The target is a ubiquitin-like domain-containing protein from Chlamydomonadales.

Target sequence: MDEGESINVRFRHAAGDLGPFAFSEASSVQVLKDKVFAEWPKDGLWSKEPPSQPADVRLIISGKFLDSAKQLKEYKRDMGEVKPDTVVTMLVHIRPQPAPTKQQGTQTPQKQEQKGCGCIIC

Starting nanobody, numbered sequentially: QVQLQESGGGLVQPGGSLRLSCAASGSISSMYLVGWYRQPPGKQREWVATIFNYGTLLYADSVKGRFAISRDNAKNTVYLQMNDLKPEDTAVYYCNALEGSDSSWGQGTQVTVSS

Co-folded model of the target and the binder:
């Protein structure tokens, strides 16, 4: 049977908690990051530093960042005793965004210009 | 790798207070985060509190309102002020620093809450 295949995870951020959500233990960490990004609220404290893409979401358990390519079950030793009703807490860190340096080109469709950088290199 | 050393543990009565210190050999302002964990007797290590390099603070539910994490970048030290201590707070307390993918742990300091 499939006992132990699902893990309930709560994601803790300064703005509040997300979840808990259930994940297969075979889910990649990327699936967790995608869920956090998709569920990120758009108001209140959540809007102060939102992720711009799933890759901005960093998850932490037991003092380490989770590797996006690994499966959740590879971190089971870091979760403590996980029973079917256990909720595992992961911390969420959102990568800081670069300072906004957008050059507002005069052209609507593209882009010439390049001043400075479309926010990439200084 | 940064080296971490905890201090400030000891024996305290229920309802008492202690302040733990975590001294770092390198600059803690360059770490993504510094956190406190604890290992109660016979149990696995559990998360207590974290301070991020941007000043954000997070706490486990069991310690919210009783514990406060803070840091002093000039002294390269992170503190855990523990108030209203209870017997279930008895544990070895460890600090942890995360820089990139490197995780550094201190050796721990014993806190015992007993009447």
């Amino acid at each position: 049977m499939d006992e132990g295949e699902s893990i309930n995870v709560r994601f803790r951020h300064a703005a509040g908690d997300l979840g808990p959500f259930a994940f297969s233990e075979a889910s990649s960490v990327q699936v967790l990051k995608d869920k956090v990004f998709a569920e990120w609220p758009k108001d209140g404290l959540w809007s102060k530093e939102p992720p711009s893409q799933p890759a901005d979401v960093r998850l932490i358990i037991s003092g380490k960042f989770l590797d996006s390519a690994k499966q959740l079950k590879e971190y089971k030793r870091d979760m403590g005793e996980v029973k079917p009703d256990t909720v595992v807490t992961m911390l969420v860190h959102i990568r800081p965004q670069p300072a906004p340096t957008k050059q507002q080109g005069t052209q609507t469709p593209q882009k010439q210009e390049q001043k400075g950088c479309g926010c990439i290199i200084c | 790798q940064v080296q971490l050393q905890e201090s400030g543990g000891g024996l305290v009565q229920p309802g008492g207070s202690l302040r733990l210190s975590c001294a770092a050999s390198g600059s803690i302002s360059s770490m993504y985060l510094v956190g406190w964990y604890r290992q109660p007797p016979g149990k696995q290590r559990e998360w207590v509190a974290t301070i991020f390099n941007y000043g954000t603070l997070l706490y486990a539910d069991s310690v919210k309102g009783r514990f406060a994490i803070s840091r002093d970048n000039a002294k390269n030290t992170v503190y855990l002020q523990m108030n209203d201590l209870k017997p279930e707070d008895t544990a070895v307390y460890y600090c942890n620093a995360l820089e990139g993918s490197d995780s550094s742990w201190g050796q721990g300091t014993q806190v015992t809450v007993s009447s």

Nothing here was measured in a lab: every structure and outcome is a computational prediction.

## Trial 1: Leu98Trp

Leu98Trp is predicted to impair binding severely. In the starting design, our first template, this CDR3 leucine rests against the target's Gly63, Lys64 and Phe65. With tryptophan, the nanobody cannot be placed reliably, which suggests the ring is too bulky to fit against that loop.

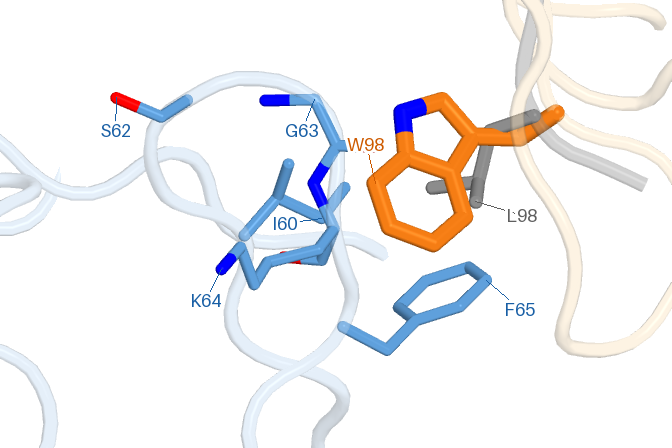
Leu98Trp overlaid on the template's pose, with the old side chain gray, the new one orange, and target residues, including Gly63, Lys64 and Phe65, blue. Throughout, dashed lines are the polar contacts of just the one model drawn; the text follows the consensus of the predictions, so the two can differ.

## Trial 2: Asn96Ser

With Asn96Ser, predicted affinity holds steady. Either side chain only grazes the target's Gly63, so this CDR3 position seems to contribute little. The template keeps asparagine.

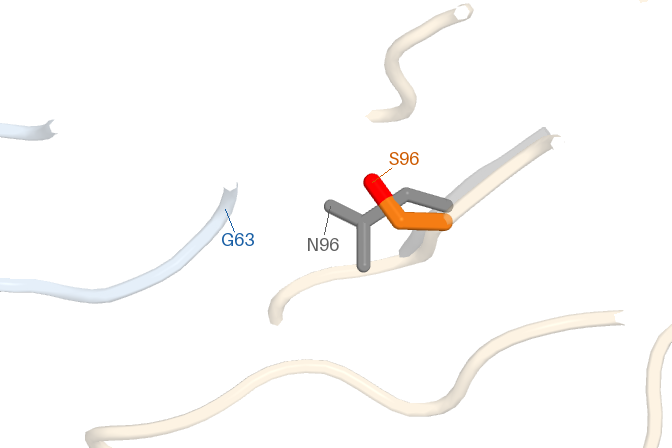
Asn96Ser beside the target's Gly63.

## Trial 3: Leu33Ile/Thr50Lys

The Leu33Ile/Thr50Lys variant shows far poorer predicted binding. In the template, Leu33 of CDR1 meets the target's Ile60, and Thr50 of CDR2 meets its Leu91. No dependable binding mode emerges for the variant. Burying lysine's charge against these hydrophobic strand residues could be costly, though isoleucine's different branching may also matter.

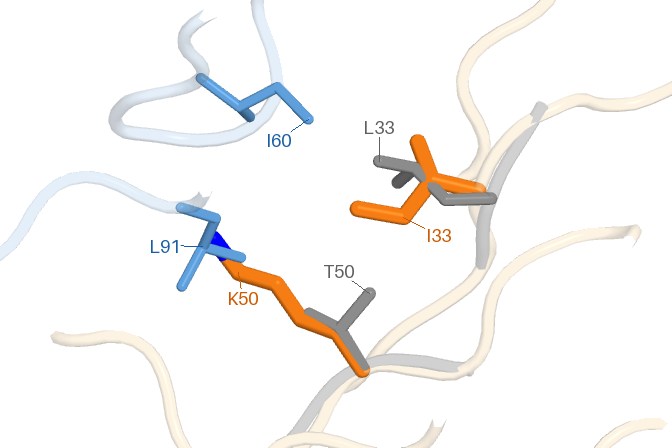
Leu33Ile/Thr50Lys overlaid on the template's pose, near the target's Ile60 and Leu91.

## Trial 4: Ser103Met

Ser103Met brings a large predicted impairment. The CDR3 serine hydrogen-bonds to the backbone of the target's Gly63. Methionine is longer and has no hydroxyl, which may explain why the variant's placement is uncertain.

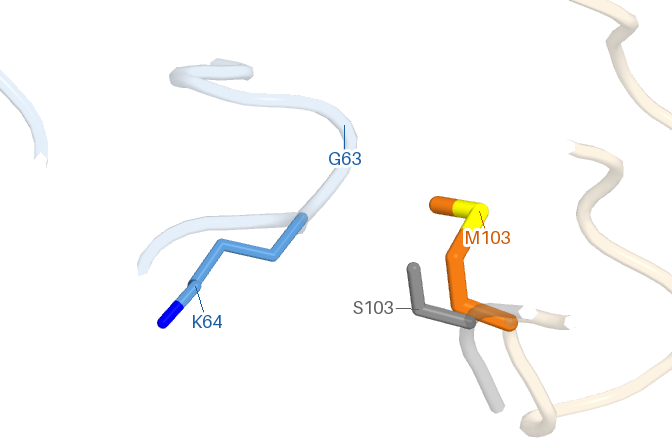
Ser103Met beside the target's Gly63 and Lys64.

## Trial 5: Thr50Trp/Tyr54Phe/Leu58Gln

When Thr50Trp/Tyr54Phe/Leu58Gln modifies CDR2, computed affinity falls sharply. The template's Thr50 touches target Leu91, its Tyr54 lies against target His93 and Pro96, and its Leu58 spans target Arg12, His13, Ala14 and Leu91. The variant yields no trustworthy complex. Crowding at 50 and lost hydrophobic contact at 58 are both plausible, but neither is tested alone.

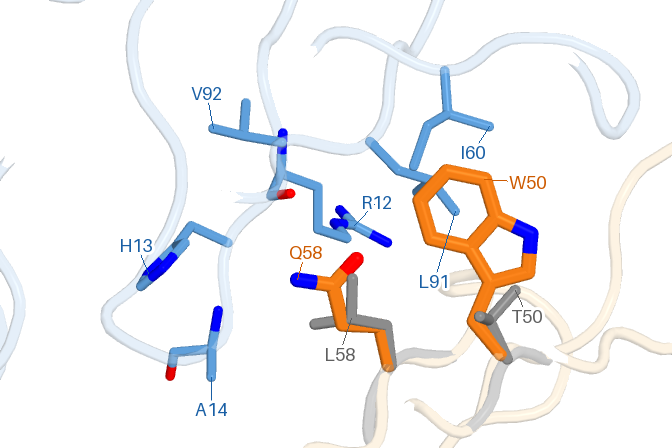
Leu58Gln and Thr50Trp overlaid on the template's pose, near the target's Arg12, Ile60 and Leu91.

## Trial 6: Met31Phe

The Met31Phe variant shows essentially unchanged predicted binding. Neither residue at this CDR1 position keeps hold of the target, so the ring apparently has nothing to engage. Methionine stays.

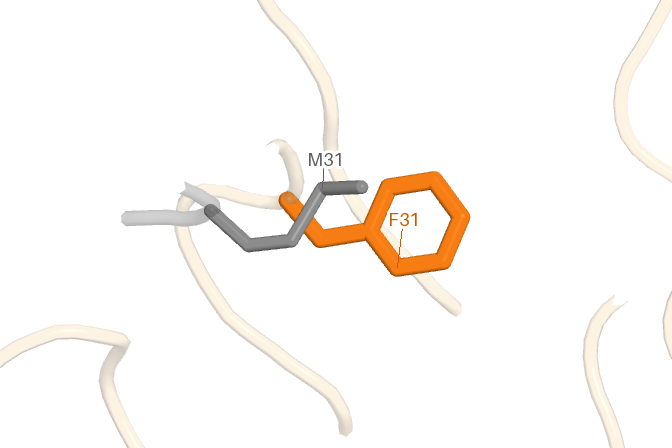
Met31Phe, with no target residue close enough to draw.

## Trial 7: Leu33Phe/Tyr54Leu/Leu58Val

Leu33Phe/Tyr54Leu/Leu58Val is expected to impair binding. The binder's Phe33 still meets target Ile60, but its Leu54 trades target His93 and Pro96 for Leu45, and its shorter Val58 reaches only target Arg12.

The whole nanobody shifts. Its Phe52 picks up target Ala14, while its Tyr32 leaves target Phe65, its Trp47 leaves target Leu91, and its Tyr37 loses a hydrogen bond to target Gly63. These scattered losses probably outweigh the gains.

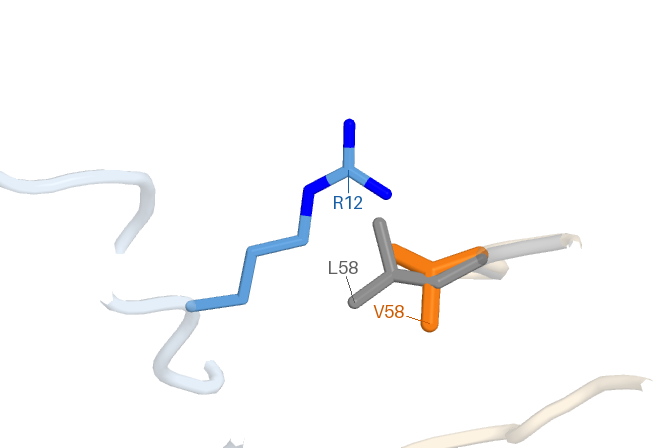
Leu58Val near the target's Arg12, with the old binder overlaid on the new pose.

## Trial 8: Thr56Asn

With Thr56Asn, predicted affinity rises, and the variant becomes the template. Both small polar residues sit against the target's Ala14 from CDR2, so the contacts do not explain the gain.

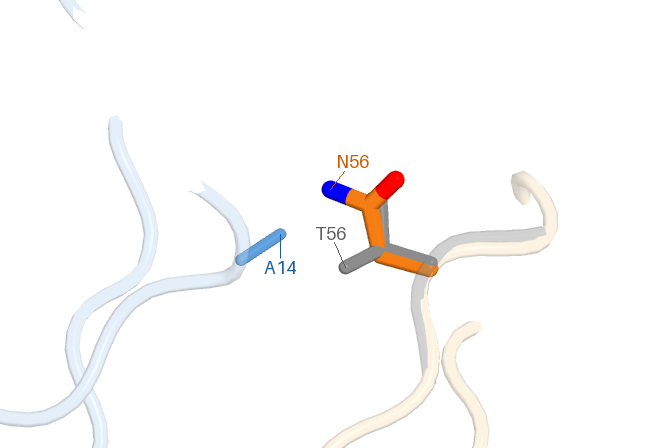
Thr56Asn beside the target's Ala14.

## Trial 9: Asn56Arg

The Asn56Arg variant shows much poorer modelled binding. Asparagine rests on the target's Ala14, whereas arginine leaves the complex unresolved. The long side chain may fit badly here, even with the target's oppositely charged Glu49 nearby.

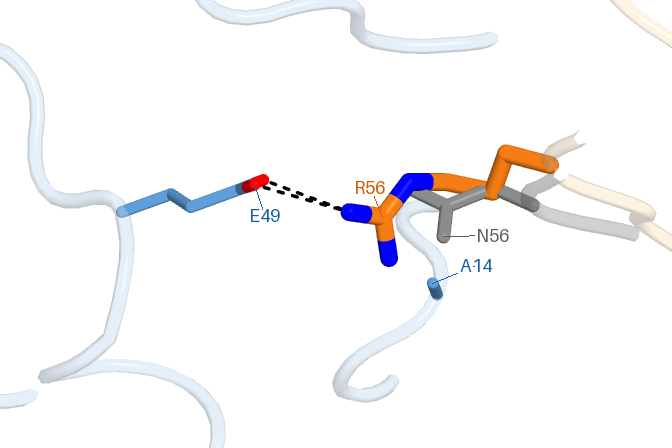
Asn56Arg near the target's Ala14 and Glu49.

## Trial 10: Tyr54Ser/Asn56Ser/Ser103Thr

Tyr54Ser/Asn56Ser/Ser103Thr is a predicted improvement, and all three mutations enter the template. The binder's Ser54 gives up tyrosine's ring contact with target His93 but keeps a hydrogen bond to it, suggesting the ring is dispensable. Its Ser56 only brushes target Ala14.

In CDR3, Thr103 preserves the bond to the backbone of target Gly63 and also nestles against that residue, while Asn96 gains a bond to the backbone of target Ser62. No single mutation can take the credit.

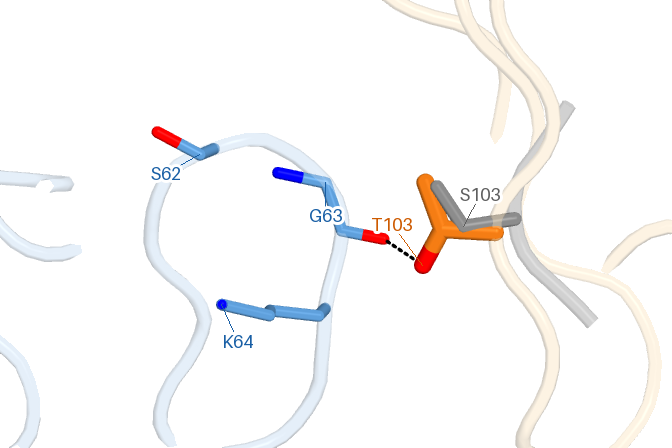
Ser103Thr beside the target's Ser62, Gly63 and Lys64.

## Trial 11: Phe52Tyr/Leu98Val

Phe52Tyr/Leu98Val sends computed affinity steeply down. The template's Phe52 lies against target Ile60 and His93, and its Leu98 covers the target loop from Gly63 to Phe65. The variant finds no convincing fit. Both swaps look mild, but a buried hydroxyl needs a partner, and valine may be too short to reach the loop.

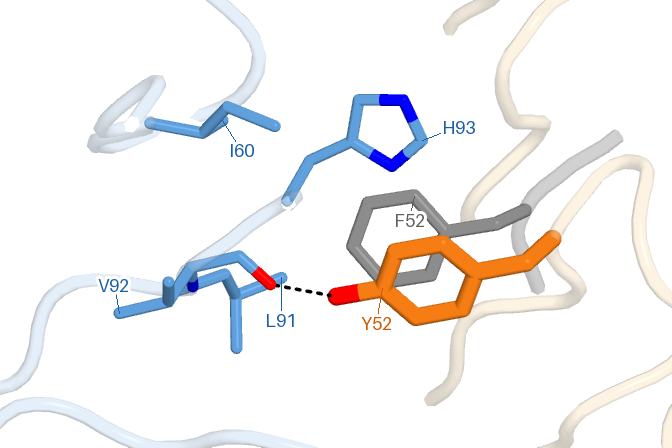
Phe52Tyr near the target's Ile60, Leu91 and His93.

## Trial 12: Leu33Lys/Phe52Thr/Leu58Asp

The Leu33Lys/Phe52Thr/Leu58Asp variant shows far weaker predicted binding. The original residues together cover the target's Ile60, Leu91, His93 and Arg12 through Ala14. The new contacts cannot be read with confidence, but adding charges and removing a ring probably dismantles this largely hydrophobic patch.

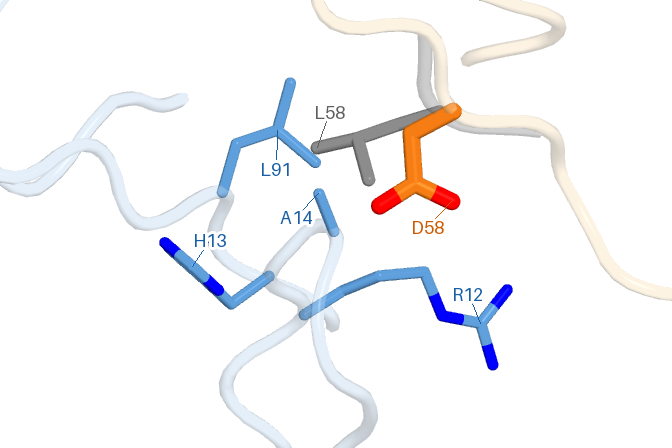
Leu58Asp overlaid on the template's pose, near the target's Arg12, His13, Ala14 and Leu91.

## Trial 13: Tyr59Phe

Tyr59Phe is predicted to be a wash. This CDR2 residue hydrogen-bonds to the target's Arg12 through its own backbone, so the bond survives removal of the side-chain hydroxyl. The template keeps tyrosine.

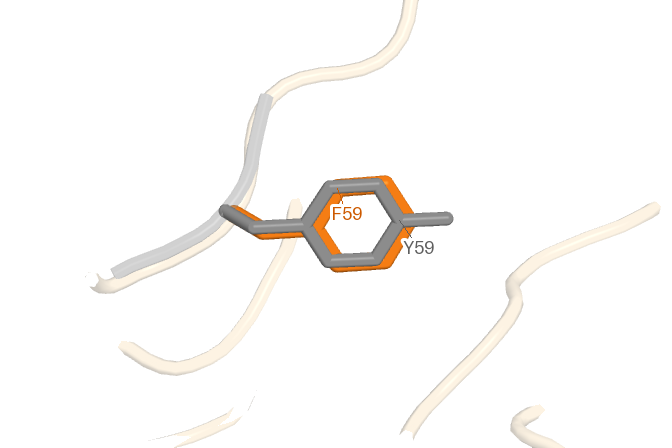
Tyr59Phe, with no target residue near enough to be drawn.

## Trial 14: Ser54Asp/Thr103Ser

With Ser54Asp/Thr103Ser, expected affinity rises, and both mutations are carried forward. The binder's Asp54 keeps the hydrogen bond to target His93, despite sitting near the like-charged target Glu49. Its restored Ser103 still bonds to target Gly63, without threonine's extra packing.

Elsewhere, binder Leu98 gains contact with target Ile60, and binder Asn96 loses its bond to target Ser62. A carboxylate may be a better partner for histidine, but the two mutations' effects cannot be separated.

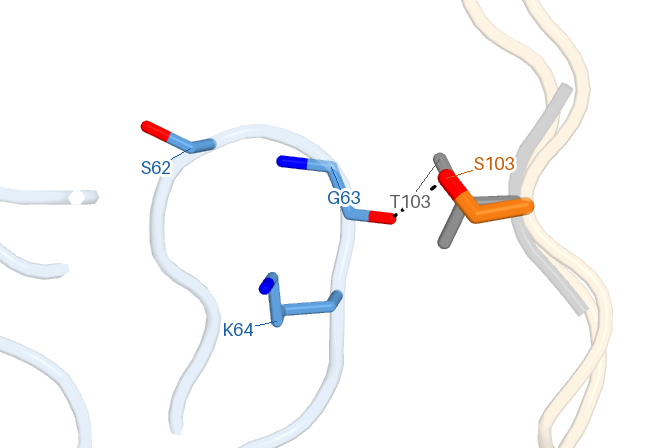
Thr103Ser beside the target's Ser62, Gly63 and Lys64.

## Trial 15: Ser56Glu/Asp102Arg

The Ser56Glu/Asp102Arg variant shows far poorer computed binding. Where the binder's Ser56 skims target Ala14 and His93, glutamate presses against Ala14 and brings another negative charge toward target Glu49. Binder Tyr37 gains packing with target Gly63, to no avail. Repulsion is a reasonable suspect, since binder position 102 makes no lasting contact in either form, though an indirect effect there remains possible.

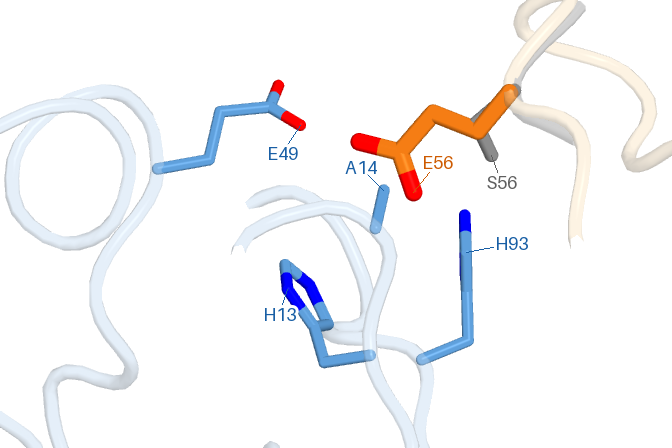
Ser56Glu near the target's Ala14, Glu49 and His93.

## Trial 16: Asp54Leu/Ser56Asp/Leu58Trp

Asp54Leu/Ser56Asp/Leu58Trp is predicted to be a major impairment. The binder's Leu54 exchanges the hydrogen bond to target His93 for contact with target Pro96, and its Asp56 sits near the like-charged target Glu49. Its Trp58 keeps target His13 and Ala14 but swaps Arg12 and Leu91 for Val92 and His93.

Binder Thr50 also loses target Leu91, and binder Tyr59 loses its bond to target Arg12. New contacts from binder Tyr37, Asn96 and Trp105 to target Gly63 apparently cannot make up for the disturbed CDR2.

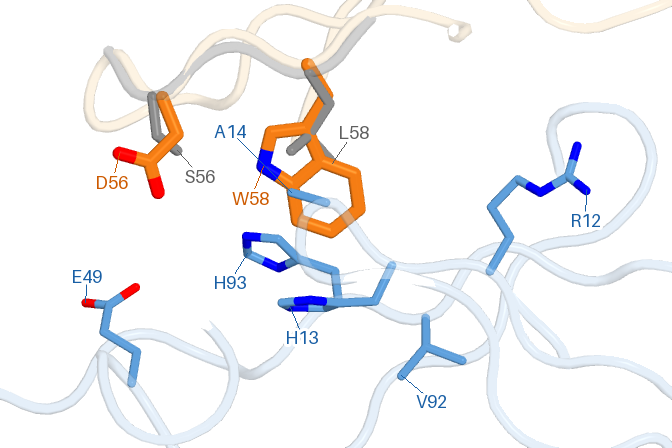
Leu58Trp and Ser56Asp near the target's Ala14, Glu49 and His93, with the old binder overlaid on the new pose.

## Trial 17: Tyr32Asp/Thr50Phe/Leu58Met

With Tyr32Asp/Thr50Phe/Leu58Met, modelled affinity falls a long way. The template's Tyr32 lies against target Arg58, Phe65 and His93 and hydrogen-bonds to that histidine. Aspartate keeps the first two partners and forms a salt bridge with Arg58, but loses His93.

The binder's Phe50 still meets target Leu91, its Met58 lets go of target Ala14, and its Gln44 loses a bond to the backbone of target Glu81. Its Tyr37 and Trp105 gain contact with target Gly63. The lost aromatic contact or extra bulk at 50 may cost more than the salt bridge returns.

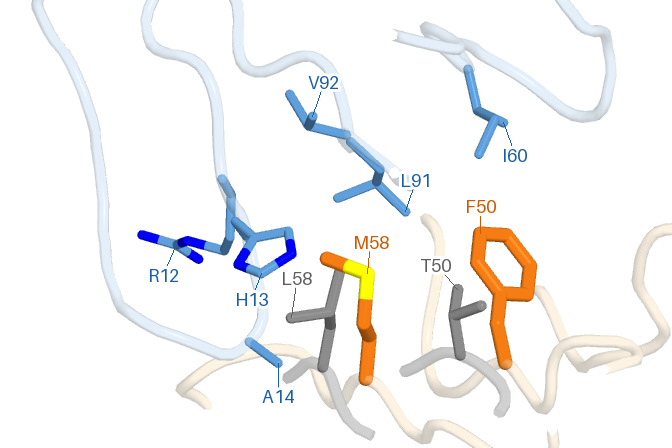
Leu58Met and Thr50Phe near the target's Arg12, Ala14, Ile60 and Leu91.

## What this target wants

The best design is the template from trial 14. It differs from the start only by Tyr54Asp/Thr56Ser, yet is predicted to bind far better, with a confidently modelled interface.

Final sequence: QVQLQESGGGLVQPGGSLRLSCAASGSISSMYLVGWYRQPPGKQREWVATIFNDGSLLYADSVKGRFAISRDNAKNTVYLQMNDLKPEDTAVYYCNALEGSDSSWGQGTQVTVSS

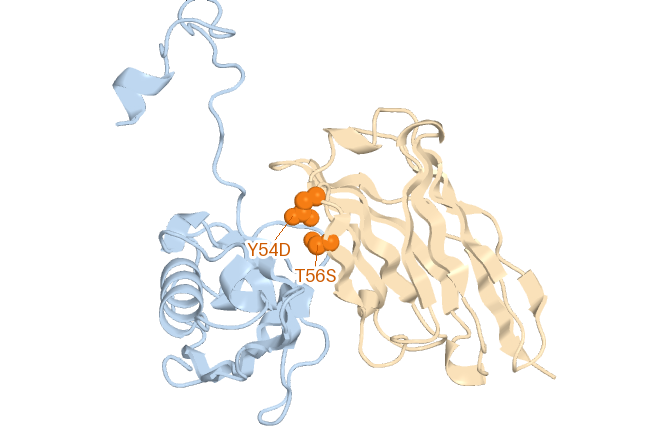
The final complex, with the target pale blue, the binder pale orange, and the side chains changed by Tyr54Asp/Thr56Ser as orange spheres.

The predictions favor a closely fitted, mostly hydrophobic surface. That means binder Leu33 on target Ile60, a compact Thr50 on target Leu91, and aromatic Tyr32 and Phe52 at target His93. Binder Leu58 spans target Arg12 through Ala14 and Leu91, while binder Leu98 covers target Ile60 and Gly63 through Phe65. The framework, left unmutated, contributes too, with binder Trp47 and Asp61 at target Arg12 and binder Tyr37 at target Ser62 and Gly63.

Around that core, the predictions favor small polar binder residues: a hydrogen-bond partner for target His93 at 54, a neutral serine or asparagine at 56, and a hydroxyl at 103 for the backbone of target Gly63.

They disfavor tryptophan at 98, methionine at 103 and arginine at 56, each damaging on its own. Combined mutations also argue, less directly, against acids at 56, larger residues at 50, charges in the hydrophobic patch and replacing Leu58.